# Mutations in a helical minibinder against an acylphosphatase

The starting design was a helical minibinder of 90 residues, and the model could not place it with confidence on its target, an acylphosphatase from Gammaproteobacteria. Binding was never measured: all structures and outcomes here are computed predictions.

Target sequence: MQKKAINCIVSGRVQGVGFRMSTSQQCKLLGLKGWVRNLDNGNVEVYVCGDQNLLIQIHKWLLHGPSLAKVINVECVNTDYQEYEDFSIR

Starting design: MSKEEKAKKFVYEVLPTLYDFLFDIKDKEIYKSLEEIYKKYKEAENYEEYVYLGKKLIKLLIKLAEKYKGNPEIKKAKDTINELIEKFKQ

Structure prediction before any mutation:
């Protein structure tokens, strides 16, 4: 199976609401690898790699996030696959 | 929603929120305590275990608030957790 990667920028009320850790939990549940971090502009950046069908699922999850999040926009782009052993918070 | 499911969901929502705040504060002692709770959450299988973990999380928040009294990020963490507590009363 060919593995793919996406980089997503999430905007809205997305910092300080458990977004990074919830994303990590979802990715680990799905077997996806990569990382998530807060950006200085208030957005969250997610790099995730793995099976294309599972990338579609995590993209859909990012549209809503954890219950206190108020996601305004999720912009994902296909990007270069990079090998990771796990999913981490940066 | 059953009482077990409510207790499990409470822990599920509070853990990522505390991780978000603690990751930035970089307090290794308190962050390590949270990681231990997360490991036990992954192993938990019943209502009593979820309630126990929820109580530990609240105690950890109280410890954090006392240790960093006056820190604006800790005030935000308290406000966010109180918002979650009110949500689960409904």
């Amino acid at each position: 199976m060919q593995k793919k990667a996406i980089n997503c920028i999430v905007s809205g009320r997305v910092q300080g609401v458990g977004f990074r850790m919830s994303t990590s939990q979802q990715c680990k549940l799905l077997g996806l690898k990569g990382w998530v971090r807060n950006l200085d502009n208030g957005n969250v950046e997610v790099y995730v790699c793995g099976d294309q069908n599972l990338l579609i699922q995590i993209h859909k999850w990012l549209l809503h996030g954890p219950s206190l999040a108020k996601v305004i926009n999720v912009e994902c782009v296909n990007t270069d696959y990079q090998e990771y052993e796990d999913f981490s918070i940066r | 929603m059953s009482k077990e499911e409510k207790a499990k969901k409470f822990v599920y929502e509070v853990l990522p929120t505390l991780y978000d705040f603690l990751f930035d504060i970089k307090d290794k002692e308190i962050y390590k305590s949270l990681e231990e709770i997360y490991k036990k959450y992954k192993e938990a299988e019943n209502y009593e275990e979820y309630v126990y973990l929820g109580k530990k999380l609240i105690k950890l928040l109280i410890k954090l608030a006392e240790k960093y009294k006056g820190n604006p990020e800790i005030k935000k963490a308290k406000d966010t957790i109180n918002e979650l507590i009110e949500k689960f009363k409904q």

Each design was made from the incumbent, the best design up to that point, and compared with it. Mutations are always in the binder, and target residues are identified as such.

## Tyr12Asn+Tyr38Arg

Tyr12 in helix 1 became asparagine and Tyr38 in helix 2 became arginine. Without a settled pose, neither tyrosine had an identifiable partner. The design ranked about level with the incumbent and was not kept. Exchanging these aromatic side chains for a polar one and a charged one left the placement uncertain.

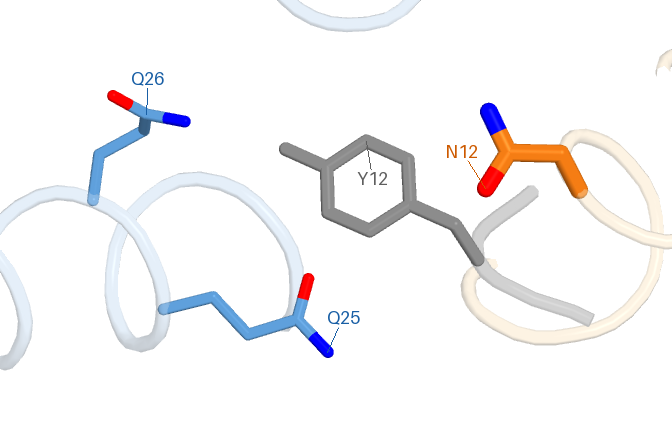
Tyr12Asn is shown with target Gln25 and Gln26, with the old side chain in gray, the new one in orange and target residues in blue. Only one of the repeated predictions is pictured each time, with dashes for its possible hydrogen bonds; the description keeps to bonds found in a majority of the models.

## Tyr12Leu+Glu83Ser

Leucine replaced Tyr12, and serine replaced Glu83 in helix 4; neither original residue had reliable contacts. The result was a predicted loss. An aromatic ring and a negative charge had been removed together, but the binder still had no definite position, so contacts could not explain the decline.

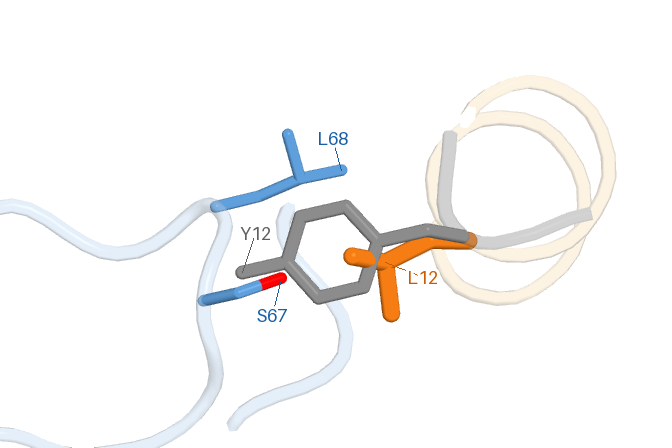
Tyr12Leu is shown with target Ser67 and Leu68, the old binder overlaid on the new pose.

## Pro16Thr+Glu83Asp

Pro16 in helix 1 became threonine and Glu83 was shortened to aspartate, both at sites with no established target partner. By the model, this design was less likely to bind. Its pose remained unresolved. Proline often disturbs a helix, but replacing it with a small polar residue was not enough to help in this pairing.

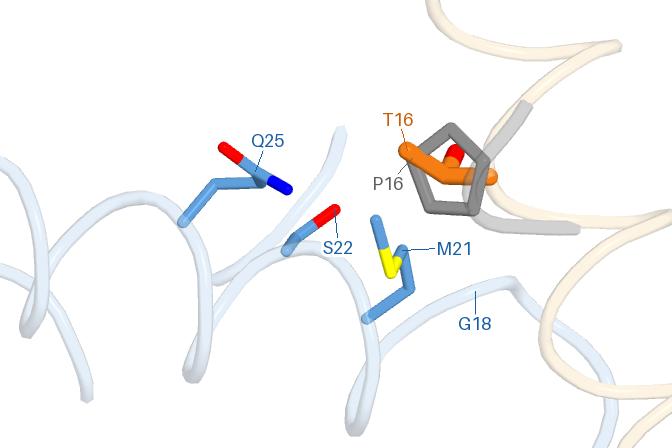
Pro16Thr is shown with target Gly18, Met21, Ser22 and Gln25.

## Glu13His+Asp20Tyr

Two acidic residues of helix 1, Glu13 and Asp20, became histidine and tyrosine. What they touched in the incumbent was unknown. The design ranked worse and found no dependable placement. Either the lost charges or the added bulk could have been responsible.

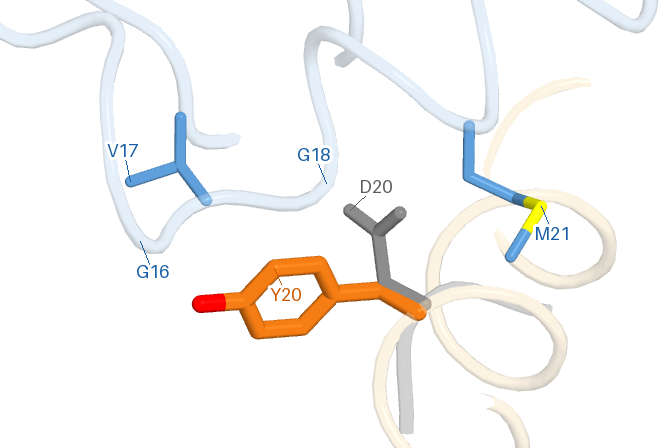
Asp20Tyr is shown with target Gly16, Val17, Gly18 and Met21, the old binder overlaid on the new pose.

## Tyr38Thr+Lys87Leu

Tyr38 became the smaller threonine, and Lys87 in helix 4 became the uncharged leucine. No contacts could be assigned to either beforehand. The model predicted a loss, and the new complex was too uncertain to suggest why.

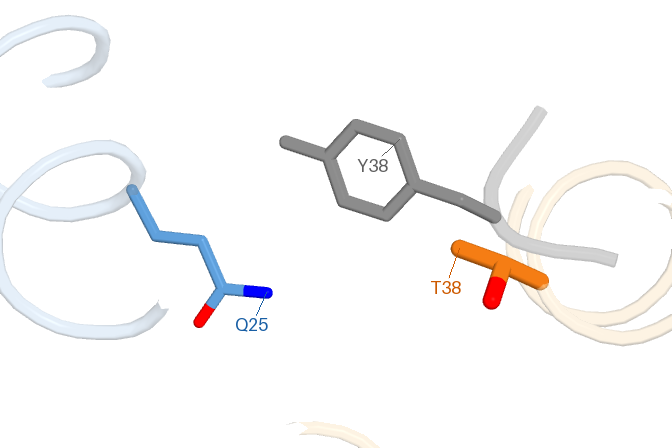
Tyr38Thr is shown with target Gln25.

## Asp20Lys+Phe21Tyr

This design reversed the charge of Asp20 and added a hydroxyl to neighboring Phe21, helix 1 residues whose partners were undetermined. It ranked worse than the incumbent. No trustworthy pose emerged, and the effects of the two mutations could not be separated.

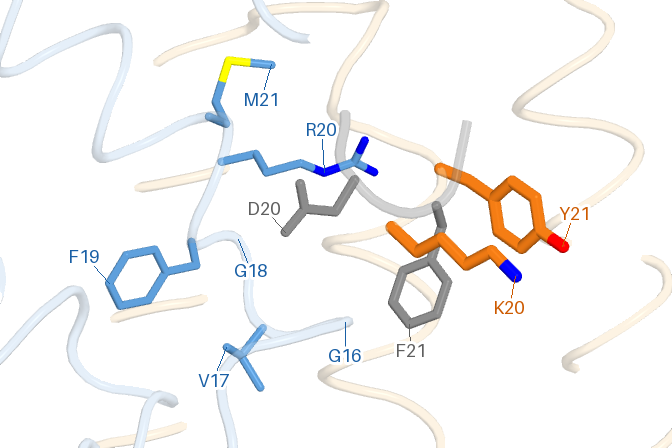
Asp20Lys+Phe21Tyr is shown with the target segment from Gly16 to Met21.

## Tyr19Leu+Glu83Tyr

Tyr19 in helix 1 became leucine, while Glu83 became tyrosine; neither had a defined place against the target. The model judged the design less likely to bind. Its orientation stayed in doubt, leaving no structural explanation.

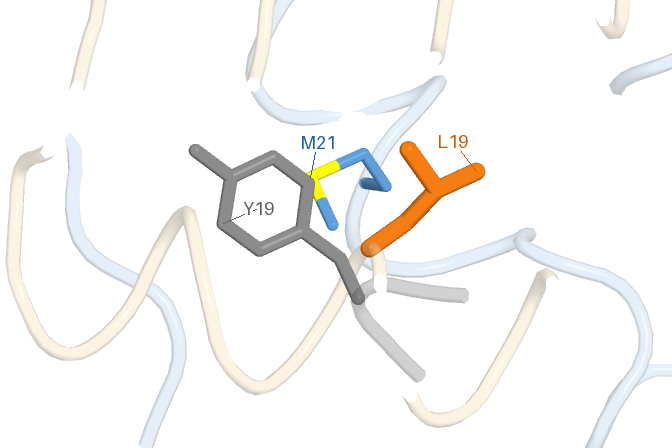
Tyr19Leu is shown with target Met21.

## Pro16Ile

Isoleucine replaced Pro16, which had no assignable contacts in the starting design. The design ranked far better and became the incumbent.

The binder now took a definite pose, with Ile16 resting against target Gly18 and Met21. Glycine has no side chain and leaves its backbone open to close approach, while methionine offers a flexible, nonpolar surface. A branched hydrocarbon plausibly suited both. Isoleucine also has the backbone NH that proline lacks, which may have steadied helix 1. Threonine had supplied that NH too, yet Pro16Thr+Glu83Asp ranked worse. Nonpolar packing therefore probably mattered, although the second mutation in that design clouds the comparison.

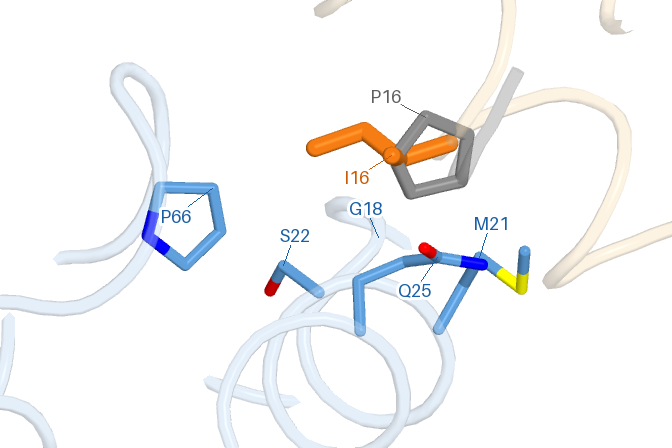
Pro16Ile is shown with target Gly18, Met21, Ser22, Gln25 and Pro66.

## Thr17Val+Lys75Glu

With Ile16 in place, Thr17 in helix 1 became valine and Lys75 in helix 4 became glutamate. Thr17 had only grazed target Val17 and Gly18, and Lys75 had no persistent partner. The pair gave a predicted gain, and both mutations joined Pro16Ile in the incumbent.

Binder Val17 nestled against target Val17, and binder Tyr38 gained contact with target Met21. Valine resembles threonine in shape but carries a methyl in place of the hydroxyl, which probably suited its nonpolar neighbor. Glu75 formed no lasting contact. Valine was thus the more obvious explanation, but neither mutation was tested alone, and the charge reversal may have contributed.

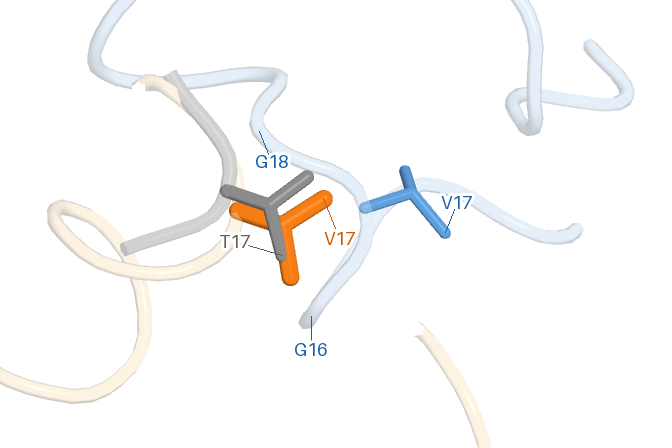
Thr17Val is shown with target Gly16, Val17 and Gly18.

## Lys56Glu+Lys76Leu

Lys56 in helix 3 became glutamate and Lys76 in helix 4 became leucine. Neither lysine had consistently touched the target. The design ranked worse. The replacements did not engage the target either, but binder Asp20 lost its hydrogen bond to the backbone of target Val17, suggesting an indirect effect on how helix 1 sat.

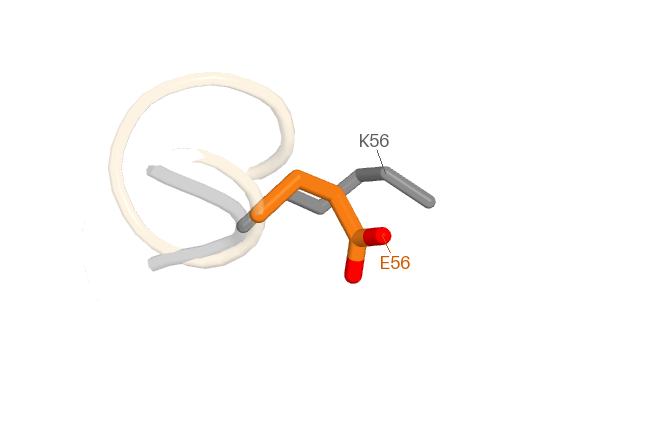
Lys56Glu is shown, with no target residue near enough to draw.

## Lys76Leu

Here the only change was leucine at Lys76, a position without regular target contact. A predicted loss followed. Leu76 gained no partner, so the contacts did not account for it, though a nonpolar side chain may be poorly suited to this site. The result suggested that Lys76Leu could explain the preceding loss without Lys56Glu.

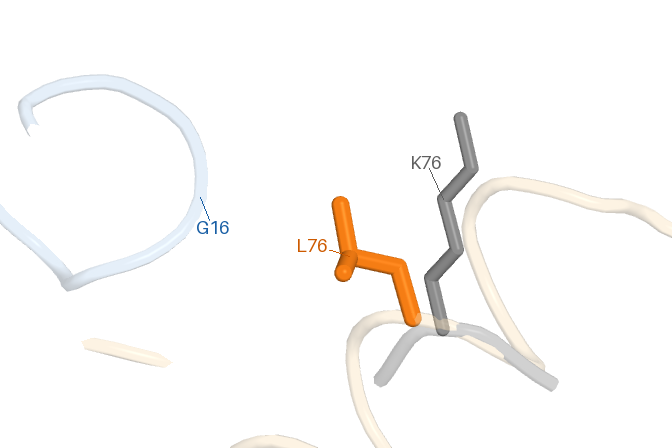
Lys76Leu is shown with target Gly16.

## Lys40Glu

Glutamate reversed the charge of Lys40, a helix 2 residue lying outside the interface. The ranking was essentially unchanged, and the incumbent stayed. Glu40 also remained clear of the target, which probably explains why its charge mattered little.

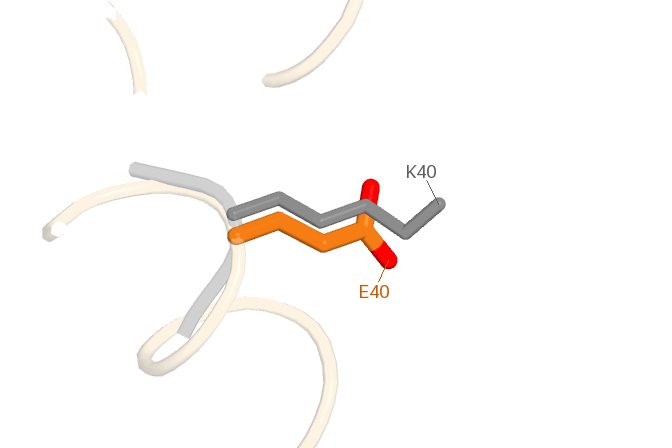
Lys40Glu is shown, with no target residue close enough to include.

## Lys9Ser+Asp24Gln

In helix 1, Lys9 became serine and Asp24 became glutamine. Lys9 had brushed target Ser67, whereas Asp24 had formed a salt bridge with target Arg20. By the model, the design was far less likely to bind.

Ser9 had no stable contact, and Gln24 only skimmed target Arg20 and Arg90. Binder Glu13 lost its packing and backbone hydrogen bond with target Ser67, and Ile16 left target Pro66. New contacts did not compensate: binder Asp20 lay against target Arg20, Thr80 hydrogen-bonded to the backbone of target Gly16, and Lys87 to target Ser67. Because neutral glutamine cannot balance an arginine's charge, the broken salt bridge was a likely cause, although Lys9Ser could not be excluded.

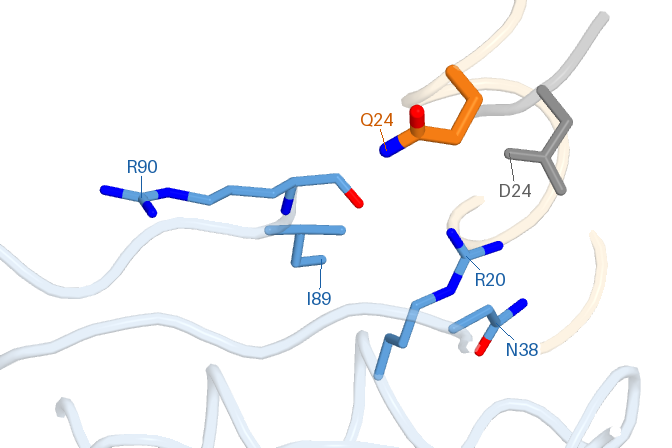
Asp24Gln is shown with target Arg20, Asn38, Ile89 and Arg90.

## Tyr19Leu+Phe23Val

Two aromatic residues of helix 1 became smaller aliphatic ones. Tyr19 had leaned on target Met21, and Phe23 on target Ile89. The model predicted neither gain nor loss, so the incumbent was retained.

Leu19 and Val23 kept those same partners. Binder Asp20 gained packing against target Arg20 and hydrogen bonds to the backbone of target Arg20 and Met21. Meanwhile, Glu13 lost its bond to the backbone of target Ser67, Ile16 parted from target Pro66, and binder Val17 from target Val17. The gains and losses along the helix may have roughly cancelled.

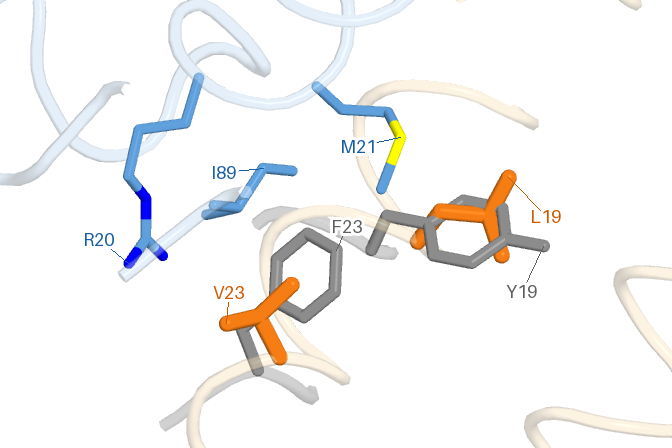
Tyr19Leu+Phe23Val is shown with target Arg20, Met21 and Ile89.

## Phe21Thr+Phe23Thr

Threonine replaced both Phe21, which had covered target Gly16, and Phe23, which had met target Ile89. The predicted loss was large.

Thr23 still reached target Ile89, but Thr21 had no consistent partner. Binder Asp20 gained the same contacts as in the preceding design, while Glu13 lost packing and a backbone hydrogen bond at target Ser67, and Ile16 lost target Pro66. A flat ring can cover exposed glycine backbone as a short polar side chain cannot. That made position 21 a plausible source of the loss, though position 23 may have shared in it.

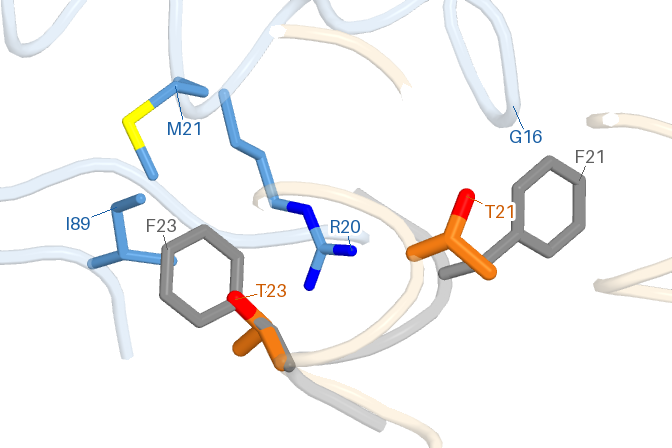
Phe21Thr+Phe23Thr is shown with target Gly16, Arg20, Met21 and Ile89.

## Phe23Val

Phe23, the partner of target Ile89, became valine with Tyr19 left intact. This design ranked worse.

Val23 maintained the contact. Binder Asp20 gained packing with target Arg20, and Thr80 a hydrogen bond to the backbone of target Gly16. However, Ile16 separated from target Pro66 and Tyr38 from target Met21, and Asp20 lost its bond to the backbone of target Val17. The smaller side chain may have reached its partner only by shifting the binder. Since Tyr19Leu+Phe23Val had ranked level with the incumbent, Leu19 apparently offset this cost.

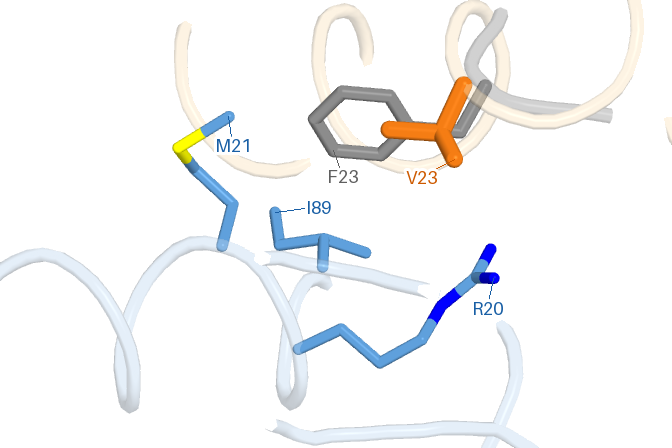
Phe23Val is shown with target Arg20, Met21 and Ile89.

## Ala77Val

Ala77 in helix 4, which had no sustained target contact, was enlarged to valine. The model rated the design less likely to bind.

Val77 made only glancing contact with target Gly16. Binder Asp20 gained packing with target Arg20 and bonds to the backbone of target Arg20 and Met21, while Glu13 lost packing and a backbone hydrogen bond at target Ser67, and Ile16 lost target Pro66. The extra bulk may have nudged the binder out of position; valine also favors helices less than alanine does.

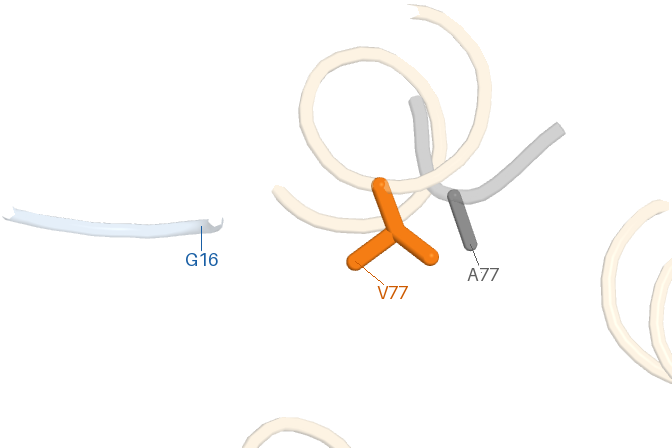
Ala77Val is shown with target Gly16.

## Phe21Gly+Tyr38Ile

Phe21, which had lain over target Gly16, became glycine, and Tyr38, which had adjoined target Met21, became isoleucine. The design ranked far worse.

Neither replacement held a target contact. Binder Glu13 again lost packing and its backbone hydrogen bond at target Ser67, and Ile16 drew away from target Pro66. Removing both rings probably stripped away useful nonpolar surface, and glycine may also have loosened helix 1. The share due to each mutation was unresolved.

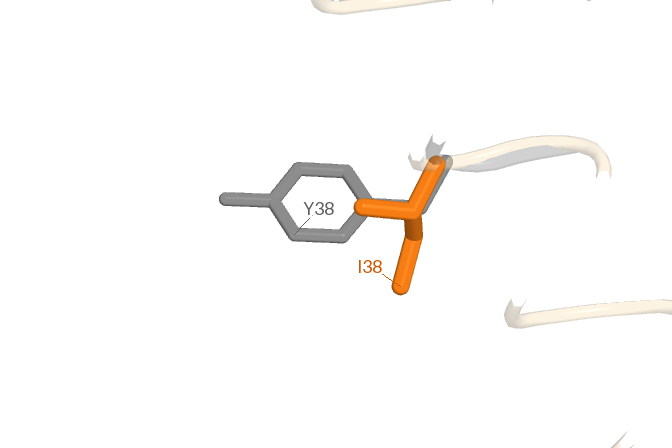
Tyr38Ile is shown with the old binder overlaid on the new pose and no target residue near enough to draw.

## The best design and what the target favors

The best design carried Pro16Ile+Thr17Val+Lys75Glu. It ranked far better than the starting design, and its interface was predicted with confidence.

Final sequence: MSKEEKAKKFVYEVLIVLYDFLFDIKDKEIYKSLEEIYKKYKEAENYEEYVYLGKKLIKLLIKLAEKYKGNPEIEKAKDTINELIEKFKQ

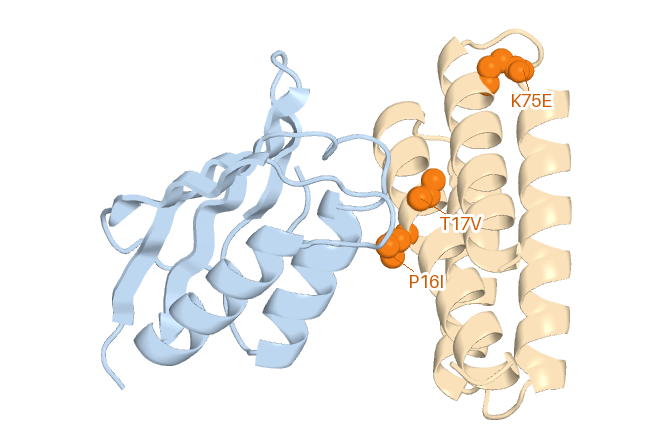
The whole final complex is shown with the target in pale blue, the binder in pale orange and the side chains that differ from the start as orange spheres.

The predictions favored a binder that laid helix 1 along the target segment from Gly16 to Met21. The clearest preference was for nonpolar isoleucine over proline at binder position 16, against target Gly18, Met21 and Pro66. Valine at position 17 appeared to suit target Val17, though it arrived together with Glu75. Aromatic side chains extended this patch: Phe21 on target Gly16, Phe23 on target Ile89, and Tyr19 and Tyr38 on target Met21. Leucine also served at position 19 when paired with Val23.

Acidic side chains supplied the main polar contacts. Binder Asp20 hydrogen-bonded to the backbone of target Val17, Gly18 and Phe19, whose successive NH groups would suit a carboxylate. Both Asp20 and Asp24 formed salt bridges with target Arg20, and Glu13 hydrogen-bonded to target Ser67. From helix 4, Glu83 paired with target Arg13 and joined Leu84 against target Leu68, while Lys87 rested on target Ser67.

The predictions disfavored Lys76Leu, Ala77Val and Phe23Val as single mutations. The largest losses came from paired mutations that removed either the ring of Phe21 or the charge of Asp24. Extra contacts between Asp20 and target Arg20 never brought a predicted gain when others were given up. The model preferred a binder that kept its nonpolar patch and acidic anchors while still reaching the target loop at Pro66 and Ser67.